Scientist: The target is an LLM class flavin-dependent oxidoreductase from Alphaproteobacteria, possibly just one domain of it, and the binder is a 63-residue minibinder.

Target sequence: MPRPVNPGGPQMMMAVMNPEGIYHCTKRGFHIQTTPLSGNHQMLMDQVNGFSRAKEEMGEAGDGLTLSLSRVGFATKNDTDRKKKIEAANRYYSRFDNVFTGPGIVDKGMVRELPRKQTIEELGDSLLIGTPQEIIDKLEPYAKLGIDRVIINVNFGCDAQETLDGIQLFAEEIMPYFSIHCREVKSAAG

Starting design: MLKFRIIIGDDDDEPKYIYFLENKDGNVLEIYVSSKYSKEEIEELVKKNAEKLGAKVRVRELK

Modelled complex:
């Protein structure tokens, strides 16, 4: 049975969504990639708690394990653009398929059907779509929750130029705040 | 340190390239790109933002 390889070799990562599965895979020494899909904050918290509980129980053996969170997101210039992007994301989830082609996560539960029971407002609250400040506000708690990486899926129906514009806005207006704020917090812990 | 990855492409496409923007503090933005998007468009965006962020750029071709 292969084991996770320490520095200098390949590391083992598991894509898993069920909180109990996250707990068990973490306890086996896997890095975790997960997603609540369009799910609300409580679904996210359940997944995070599965990872955190496992690491706590492992003590030092769990110190190097990481949690990556995948979520639909898009940096938008203003509220009008935000509403347009959330509607596009709603249609994406209405068709729900292959939302995790890159991460390889497979949901064995029911595929979400049309029409969606989740409102546009509830979807918008769940996803990482908004102005830079709105996204920063959502991402700041993630670091405190022990999430190490956020994987942003921008592939939900926007054209190429809109997508490139969104990525540029993210890199210009969102990423710098995390370089500064995360560094200050981590340095204080040293 | 919170790290970021952005995934670009069609749902059915496999990524062809990974661009890494790493700042001096080791914070990395990873951009996974499928064939849907022009390599030139993405490289221009990456270079502009790397200069603004003081970040180094690396690229890895998949396959």
């Amino acid at each position: 049975m292969p084991r996770p390889v320490n520095p200098g070799g390949p590391q083992m990562m598991m894509a898993v969504m069920n909180p109990e599965g996250i707990y068990h895979c973490t306890k086996r020494g896997f890095h975790i990639q997960t997603t609540p899909l369009s799910g609300n904050h409580q679904m996210l918290m359940d997944q995070v708690n599965g990872f955190s509980r496992a690491k706590e129980e492992m003590g030092e053996a769990g110190d190097g394990l990481t949690l990556s969170l995948s979520r639909v997101g898009f940096a938008t210039k203003n509220d009008t653009d935000r509403k347009k992007k959330i509607e596009a994301a709603n249609r994406y989830y209405s068709r729900f398929d292959n939302v995790f082609t890159g991460p390889g996560i497979v949901d064995k539960g029911m595929v979400r059907e049309l029409p969606r029971k989740q409102t546009i407002e509830e979807l918008g609250d769940s996803l990482l779509i908004g102005t830079p400040q709105e996204i920063i506000d959502k991402l700041e708690p993630y670091a405190k929750l022990g999430i190490d990486r956020v994987i942003i899926n921008v592939n939900f129906g926007c054209d190429a130029q809109e997508t490139l514009d969104g990525i540029q806005l993210f890199a210009e207006e969102i990423m710098p705040y995390f370089s500064i704020h995360c560094r200050e917090v981590k340095s204080a812990a040293g | 340190m919170l790290k970021f990855r952005i995934i670009i492409g069609d749902d059915d496409d496999e990524p062809k390239y990974i661009y890494f923007l790493e700042n001096k503090d080791g914070n990395v933005l990873e951009i996974y790109v499928s064939s849907k998007y022009s390599k030139e468009e993405i490289e221009e965006l990456v270079k502009k933002n790397a200069e603004k962020l003081g970040a180094k750029v690396r690229v890895r071709e998949l396959k």

Where does the binder sit?

Colleague: Along the target strand from R149 to I152 and against the neighbouring helical surface, roughly A160 to F178. The binder's first strand pairs with that target strand through backbone hydrogen bonds, while its helix lies against the helical part. Every structure and every change in binding here comes from computation, with nothing measured at the bench.

Scientist: The starting sequence is our working design. What does G9N do to it?

Colleague: It is predicted to be damaging. Binder G9, in the loop after the first strand, makes a backbone hydrogen bond to target N155, and asparagine keeps it. The contacts don't explain the loss, though the loop may need glycine's flexibility.

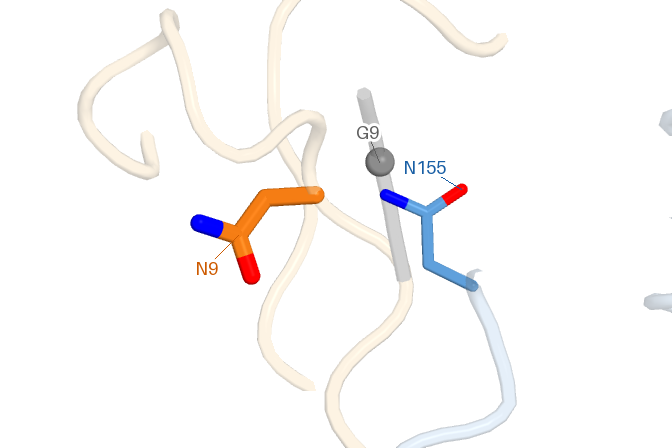
G9N beside target N155, with the old side chain gray, the new one orange and target residues blue, as in all the close-ups. Throughout, dashed lines are the polar contacts of just the one model drawn; the text goes by what most predictions agree on, which may be fewer bonds.

Scientist: How about L29I, in the binder's third strand?

Colleague: That change is also predicted to be damaging. Leucine rests on target M175, and isoleucine reaches I167 as well. Binder F4 gains contact with M175, but binder K3 loses its packing on target R149. Branching nearer the backbone may shift how the binder sits.

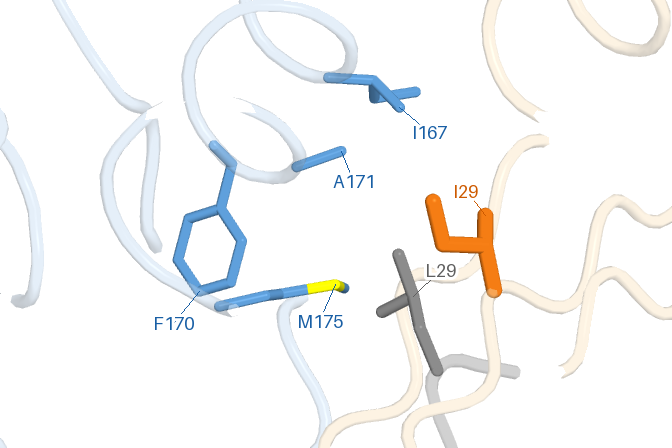
L29I with target I167, F170, A171 and M175.

Scientist: And L2T, near the binder's N-terminus?

Colleague: The prediction is that it's damaging. Leucine nestles among target L139, I147, V150 and F178. Threonine gives that up for a hydrogen bond to the I147 backbone, probably poor compensation for uncovering a hydrophobic patch.

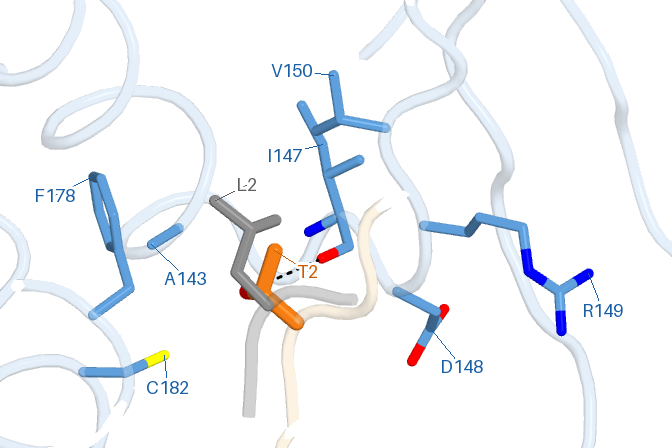
L2T with nearby target residues, including I147, V150 and F178.

Scientist: What happens with E30K?

Colleague: It is predicted to be severely damaging. Binder E30, in the third strand, only grazes target R149, yet the mutant has no reliable placement on the target. Putting a positive charge in place of a negative one near that arginine is a plausible cause.

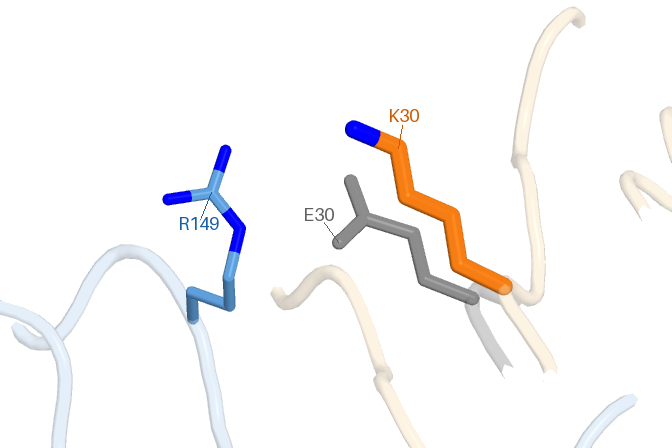
E30K beside target R149.

Scientist: What about L53F, in the binder's helix?

Colleague: This mutant, too, is predicted to be very damaging. Leucine lies against target P176, and with phenylalanine the binding arrangement becomes uncertain. The rigid ring may be too bulky for that spot.

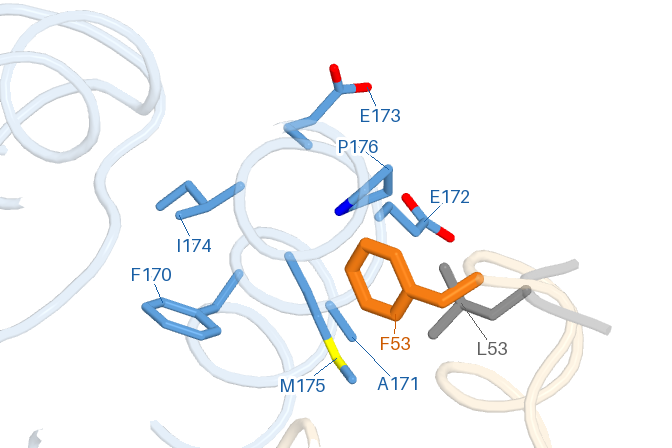
L53F, overlaid on the earlier design's pose, with target F170 through P176.

Scientist: What does I31V do?

Colleague: It is predicted to be highly damaging. Binder I31, in the third strand, just brushes target I167, and the valine mutant cannot be positioned with confidence. So faint a contact hardly explains this. Perhaps the missing carbon helps pack the binder's own core.

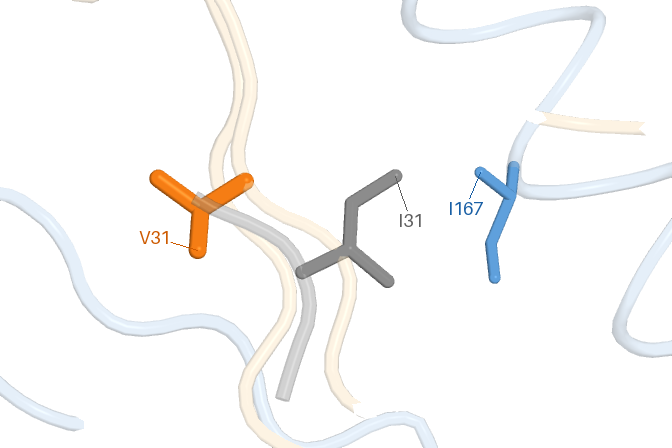
I31V, overlaid on the earlier design's pose, with target I167.

Scientist: Binder R5 sits near target R149, a like charge. How does R5F fare?

Colleague: It is predicted to be damaging. R5, in the first strand, leans on target R149 and I151 while its backbone bonds to V150 and I152. Phenylalanine removes the charge but leaves no dependable pose, so an aromatic ring seems a poor substitute for the flexible chain.

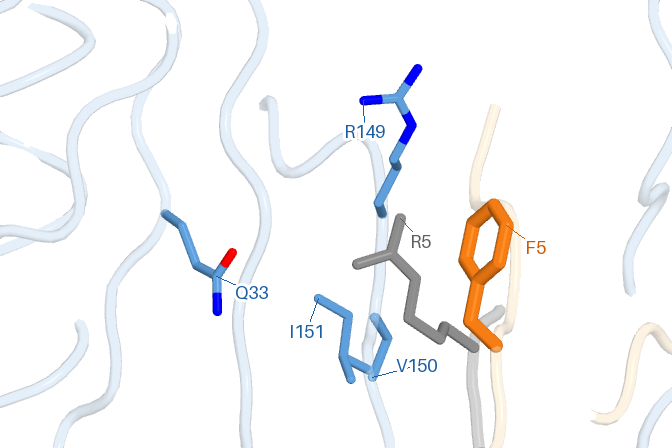
R5F with target Q33, R149, V150 and I151.

Scientist: And R5Q?

Colleague: Again, it is predicted to be damaging. Glutamine keeps the packing on target R149 and I151 and the backbone bonds, without the like charge. The contacts offer no clear reason for the drop.

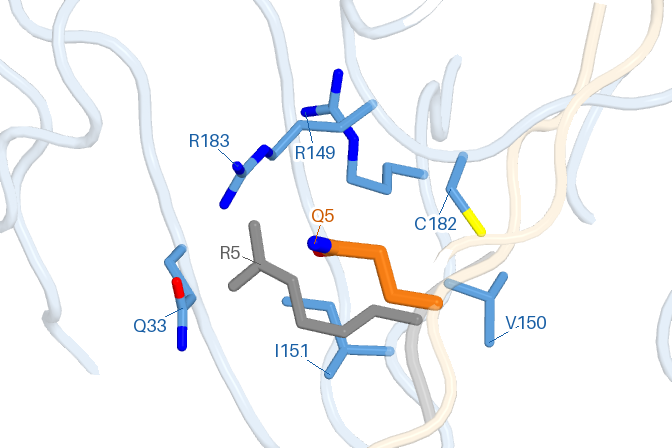
R5Q with nearby target residues, including R149, V150 and I151.

Scientist: What about reversing the charge, with R5E?

Colleague: That is predicted to be damaging as well. Glutamate could in principle pair with target R149, but the mutant's position is unresolved. Arginine outperforms aromatic, neutral polar and acidic replacements, which suggests that its length and packing outweigh any repulsion.

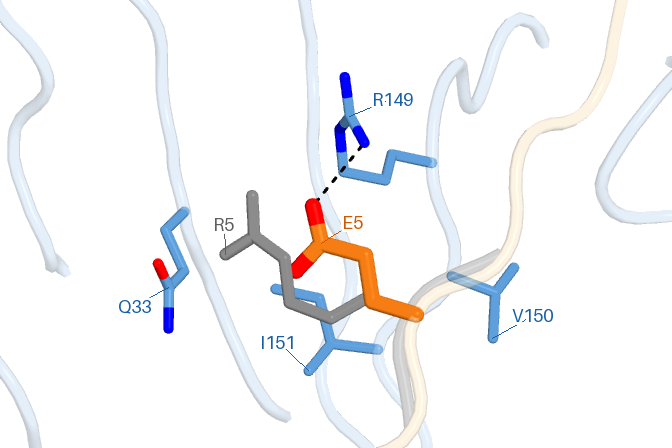
R5E with target Q33, R149, V150 and I151.

Scientist: Binder K3 is also close to that arginine. What does K3L do?

Colleague: The change is predicted to be damaging. Lysine, early in the first strand, lies along target R149 and makes backbone bonds to D148 and V150. With leucine, no convincing complex emerges. A hydrophobic side chain may be ill suited to these charged neighbours.

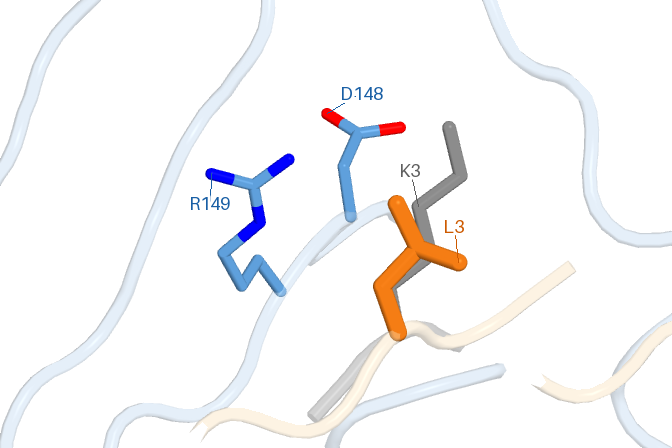
K3L beside target D148 and R149.

Scientist: How about N49S, in the binder's helix?

Colleague: It is predicted to be strongly advantageous. Asparagine sits against target Q168 and A171, whereas serine touches E172 and hydrogen-bonds to it. Elsewhere, binder L29 gains target F170 and A171, and binder I6 gains target I152. The smaller side chain may let the surfaces settle together. N49S joins the working design.

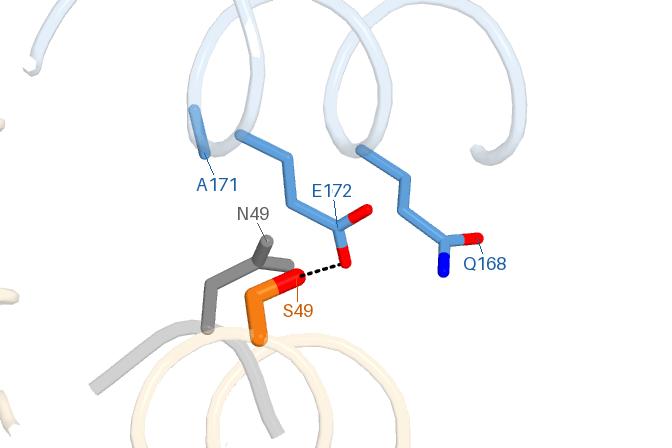
N49S with target Q168, A171 and E172.

Scientist: On that background, what does F4E do?

Colleague: It is predicted to be heavily damaging. Binder F4 projects from the first strand into target L139, V150, F170 and F178. The glutamate mutant has no trustworthy pose, probably because it trades the ring's packing for a charge in a hydrophobic pocket.

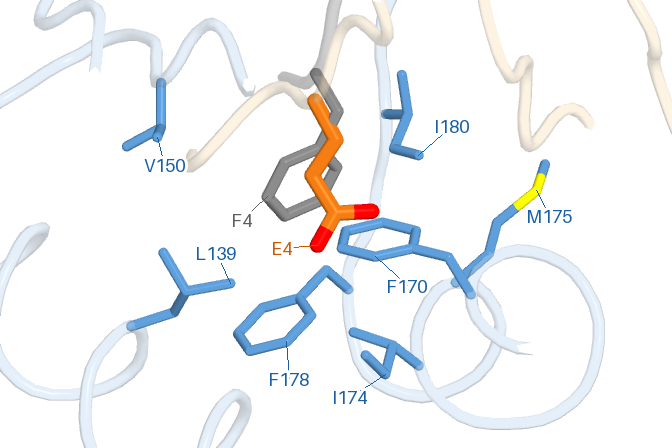
F4E with surrounding target residues, including L139, V150, F170 and F178.

Scientist: And S49D?

Colleague: This one is predicted to be very damaging. Serine hydrogen-bonds to target E172, while aspartate leaves the binder's placement in doubt. It would ordinarily donate no such bond and would probably repel the glutamate. Among asparagine, serine and aspartate, the small neutral residue fares best.

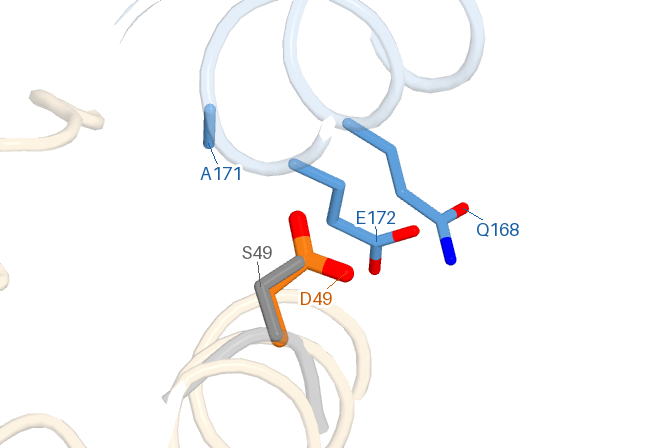
S49D, overlaid on the earlier design's pose, with target Q168, A171 and E172.

Scientist: What comes of I42T, earlier in the same helix?

Colleague: It is predicted to be severely damaging. Isoleucine meets target L164, and with threonine there is no clear docking arrangement. A shorter, more polar side chain probably covers that leucine poorly, and might also unsettle the binder's helix.

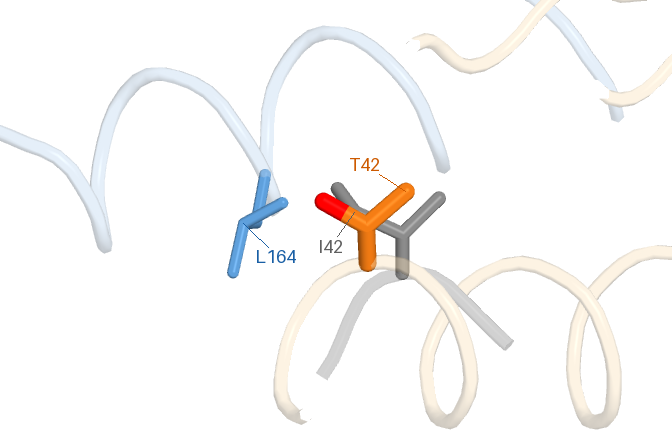
I42T, overlaid on the earlier design's pose, with target L164.

Scientist: What about N23D, in the binder's second strand?

Colleague: It is predicted to be tolerated, with essentially no change. Asparagine skims target M175 and S179, while aspartate rests on M175 and hydrogen-bonds to S179. Binder N27 also bonds to S179, and binder M1 reaches target C182. These peripheral gains bring no evident benefit, so the working design keeps N23.

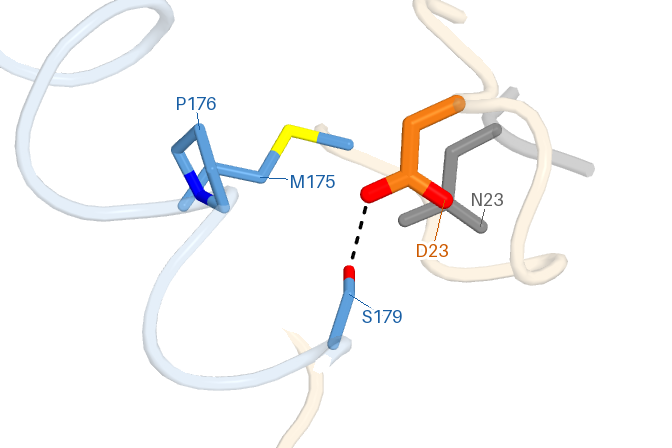
N23D with target M175, P176 and S179.

Scientist: How does K3N fare?

Colleague: The prediction is that it's highly advantageous. Asparagine keeps lysine's backbone bonds to target D148 and V150 and its packing on R149. Binder L2 gains target A143, while binder F4 and N27 gain contact with target M175, N27 by a hydrogen bond to its backbone. Binder I6 and L29 lose target I152 and F170, respectively.

Scientist: Why would asparagine differ from leucine there?

Colleague: Both remove the positive charge, so that alone is an unlikely explanation. A short polar group may suit this charged edge better, although K3L is judged without S49, so the comparison is imperfect. The working design now carries K3N/N49S.

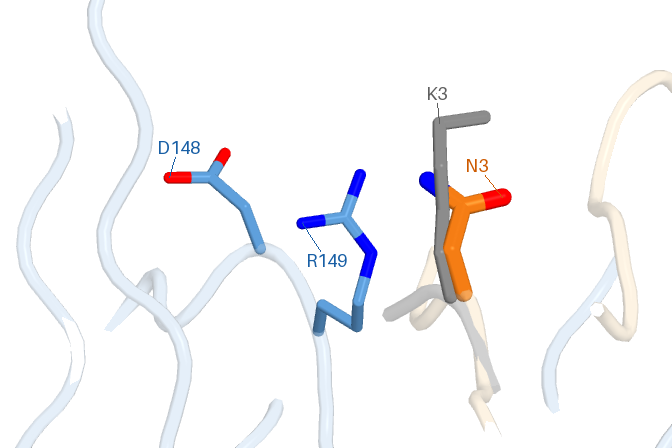
K3N beside target D148 and R149.

Scientist: With N3 in place, what does N23D do?

Colleague: Here it is predicted to be damaging. Asparagine lightly touches target M175, P176 and S179, and aspartate retains only a faint contact with S179. Binder L2 gains target R149 and binder L29 regains target F170, but binder N27 loses its hydrogen bond to target M175 and its packing on M175 and S179. Disturbing N27 may be why a previously neutral change now has a cost.

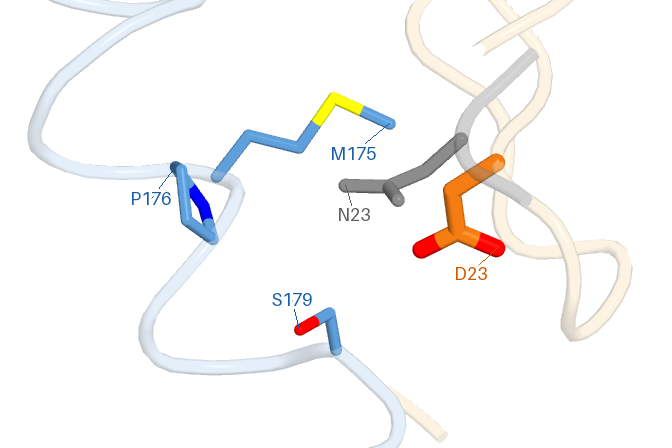
N23D in the K3N/N49S design, with target M175, P176 and S179.

Scientist: And Y37L, in the loop before the binder's helix?

Colleague: It is predicted to be tolerated, leaving things about level. Tyrosine lies on target A160 and T163, and leucine on A160 and L164. One hydrophobic contact seems to stand in for another, and the working design keeps Y37.

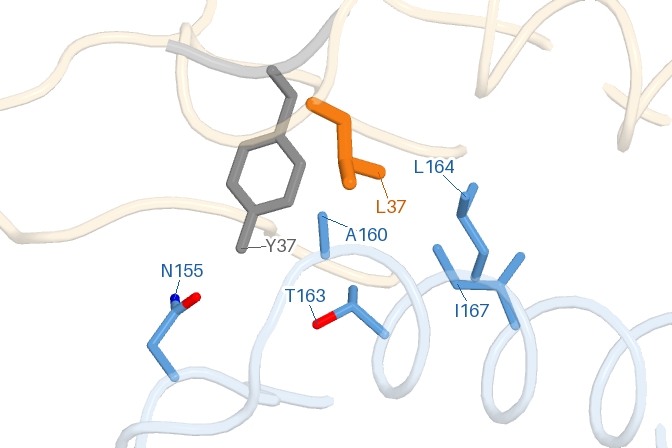
Y37L with target N155, A160, T163, L164 and I167.

Scientist: Which design comes out best overall?

Colleague: K3N/N49S, which is predicted to bind far better than the start and has a confidently modelled interface.

Final design: MLNFRIIIGDDDDEPKYIYFLENKDGNVLEIYVSSKYSKEEIEELVKKSAEKLGAKVRVRELK

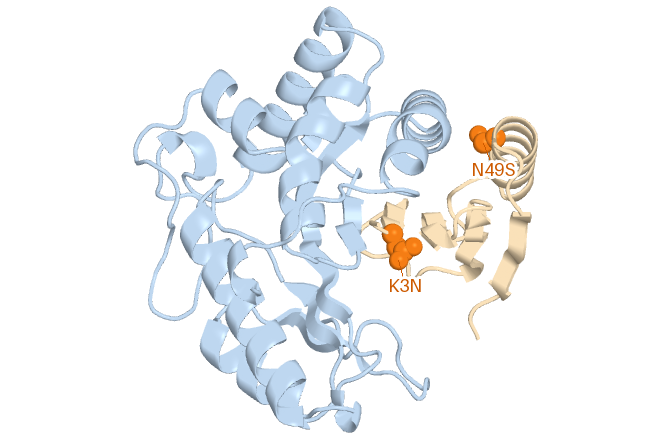
The whole final complex, with the target pale blue, the binder pale orange and the side chains changed from the start as orange spheres.

Scientist: So what does this target want from a binder?

Colleague: The predictions favor a strand that pairs with the target backbone from D148 to I152, backed by hydrophobic side chains. Binder L2 and F4 fill the patch around target L139, V150 and F178, and binder I42 covers target L164. Polar replacements fare worse at each. Binder I6, I8 and L45 add modelled packing, though no mutant probes them.

Near target R149, the favored binder residues are a short polar asparagine at 3, arginine at 5 and glutamate at 30, which forms a salt bridge to R149 in the final model. Facing target E172, they are a small neutral hydrogen-bond donor at 49, serine, with K52 supplying a salt bridge nearby. Binder position 37 accepts tyrosine or leucine.

Scientist: And what should a designer avoid?

Colleague: The predictions disfavor charge in the hydrophobic pocket, aspartate facing target E172, and lysine at binder position 30. In the binder, they also argue against leucine at 3, a ring at 53, aspartate at 23 alongside N3, and even modest substitutions at G9, L29 and I31, where the contacts alone give little warning.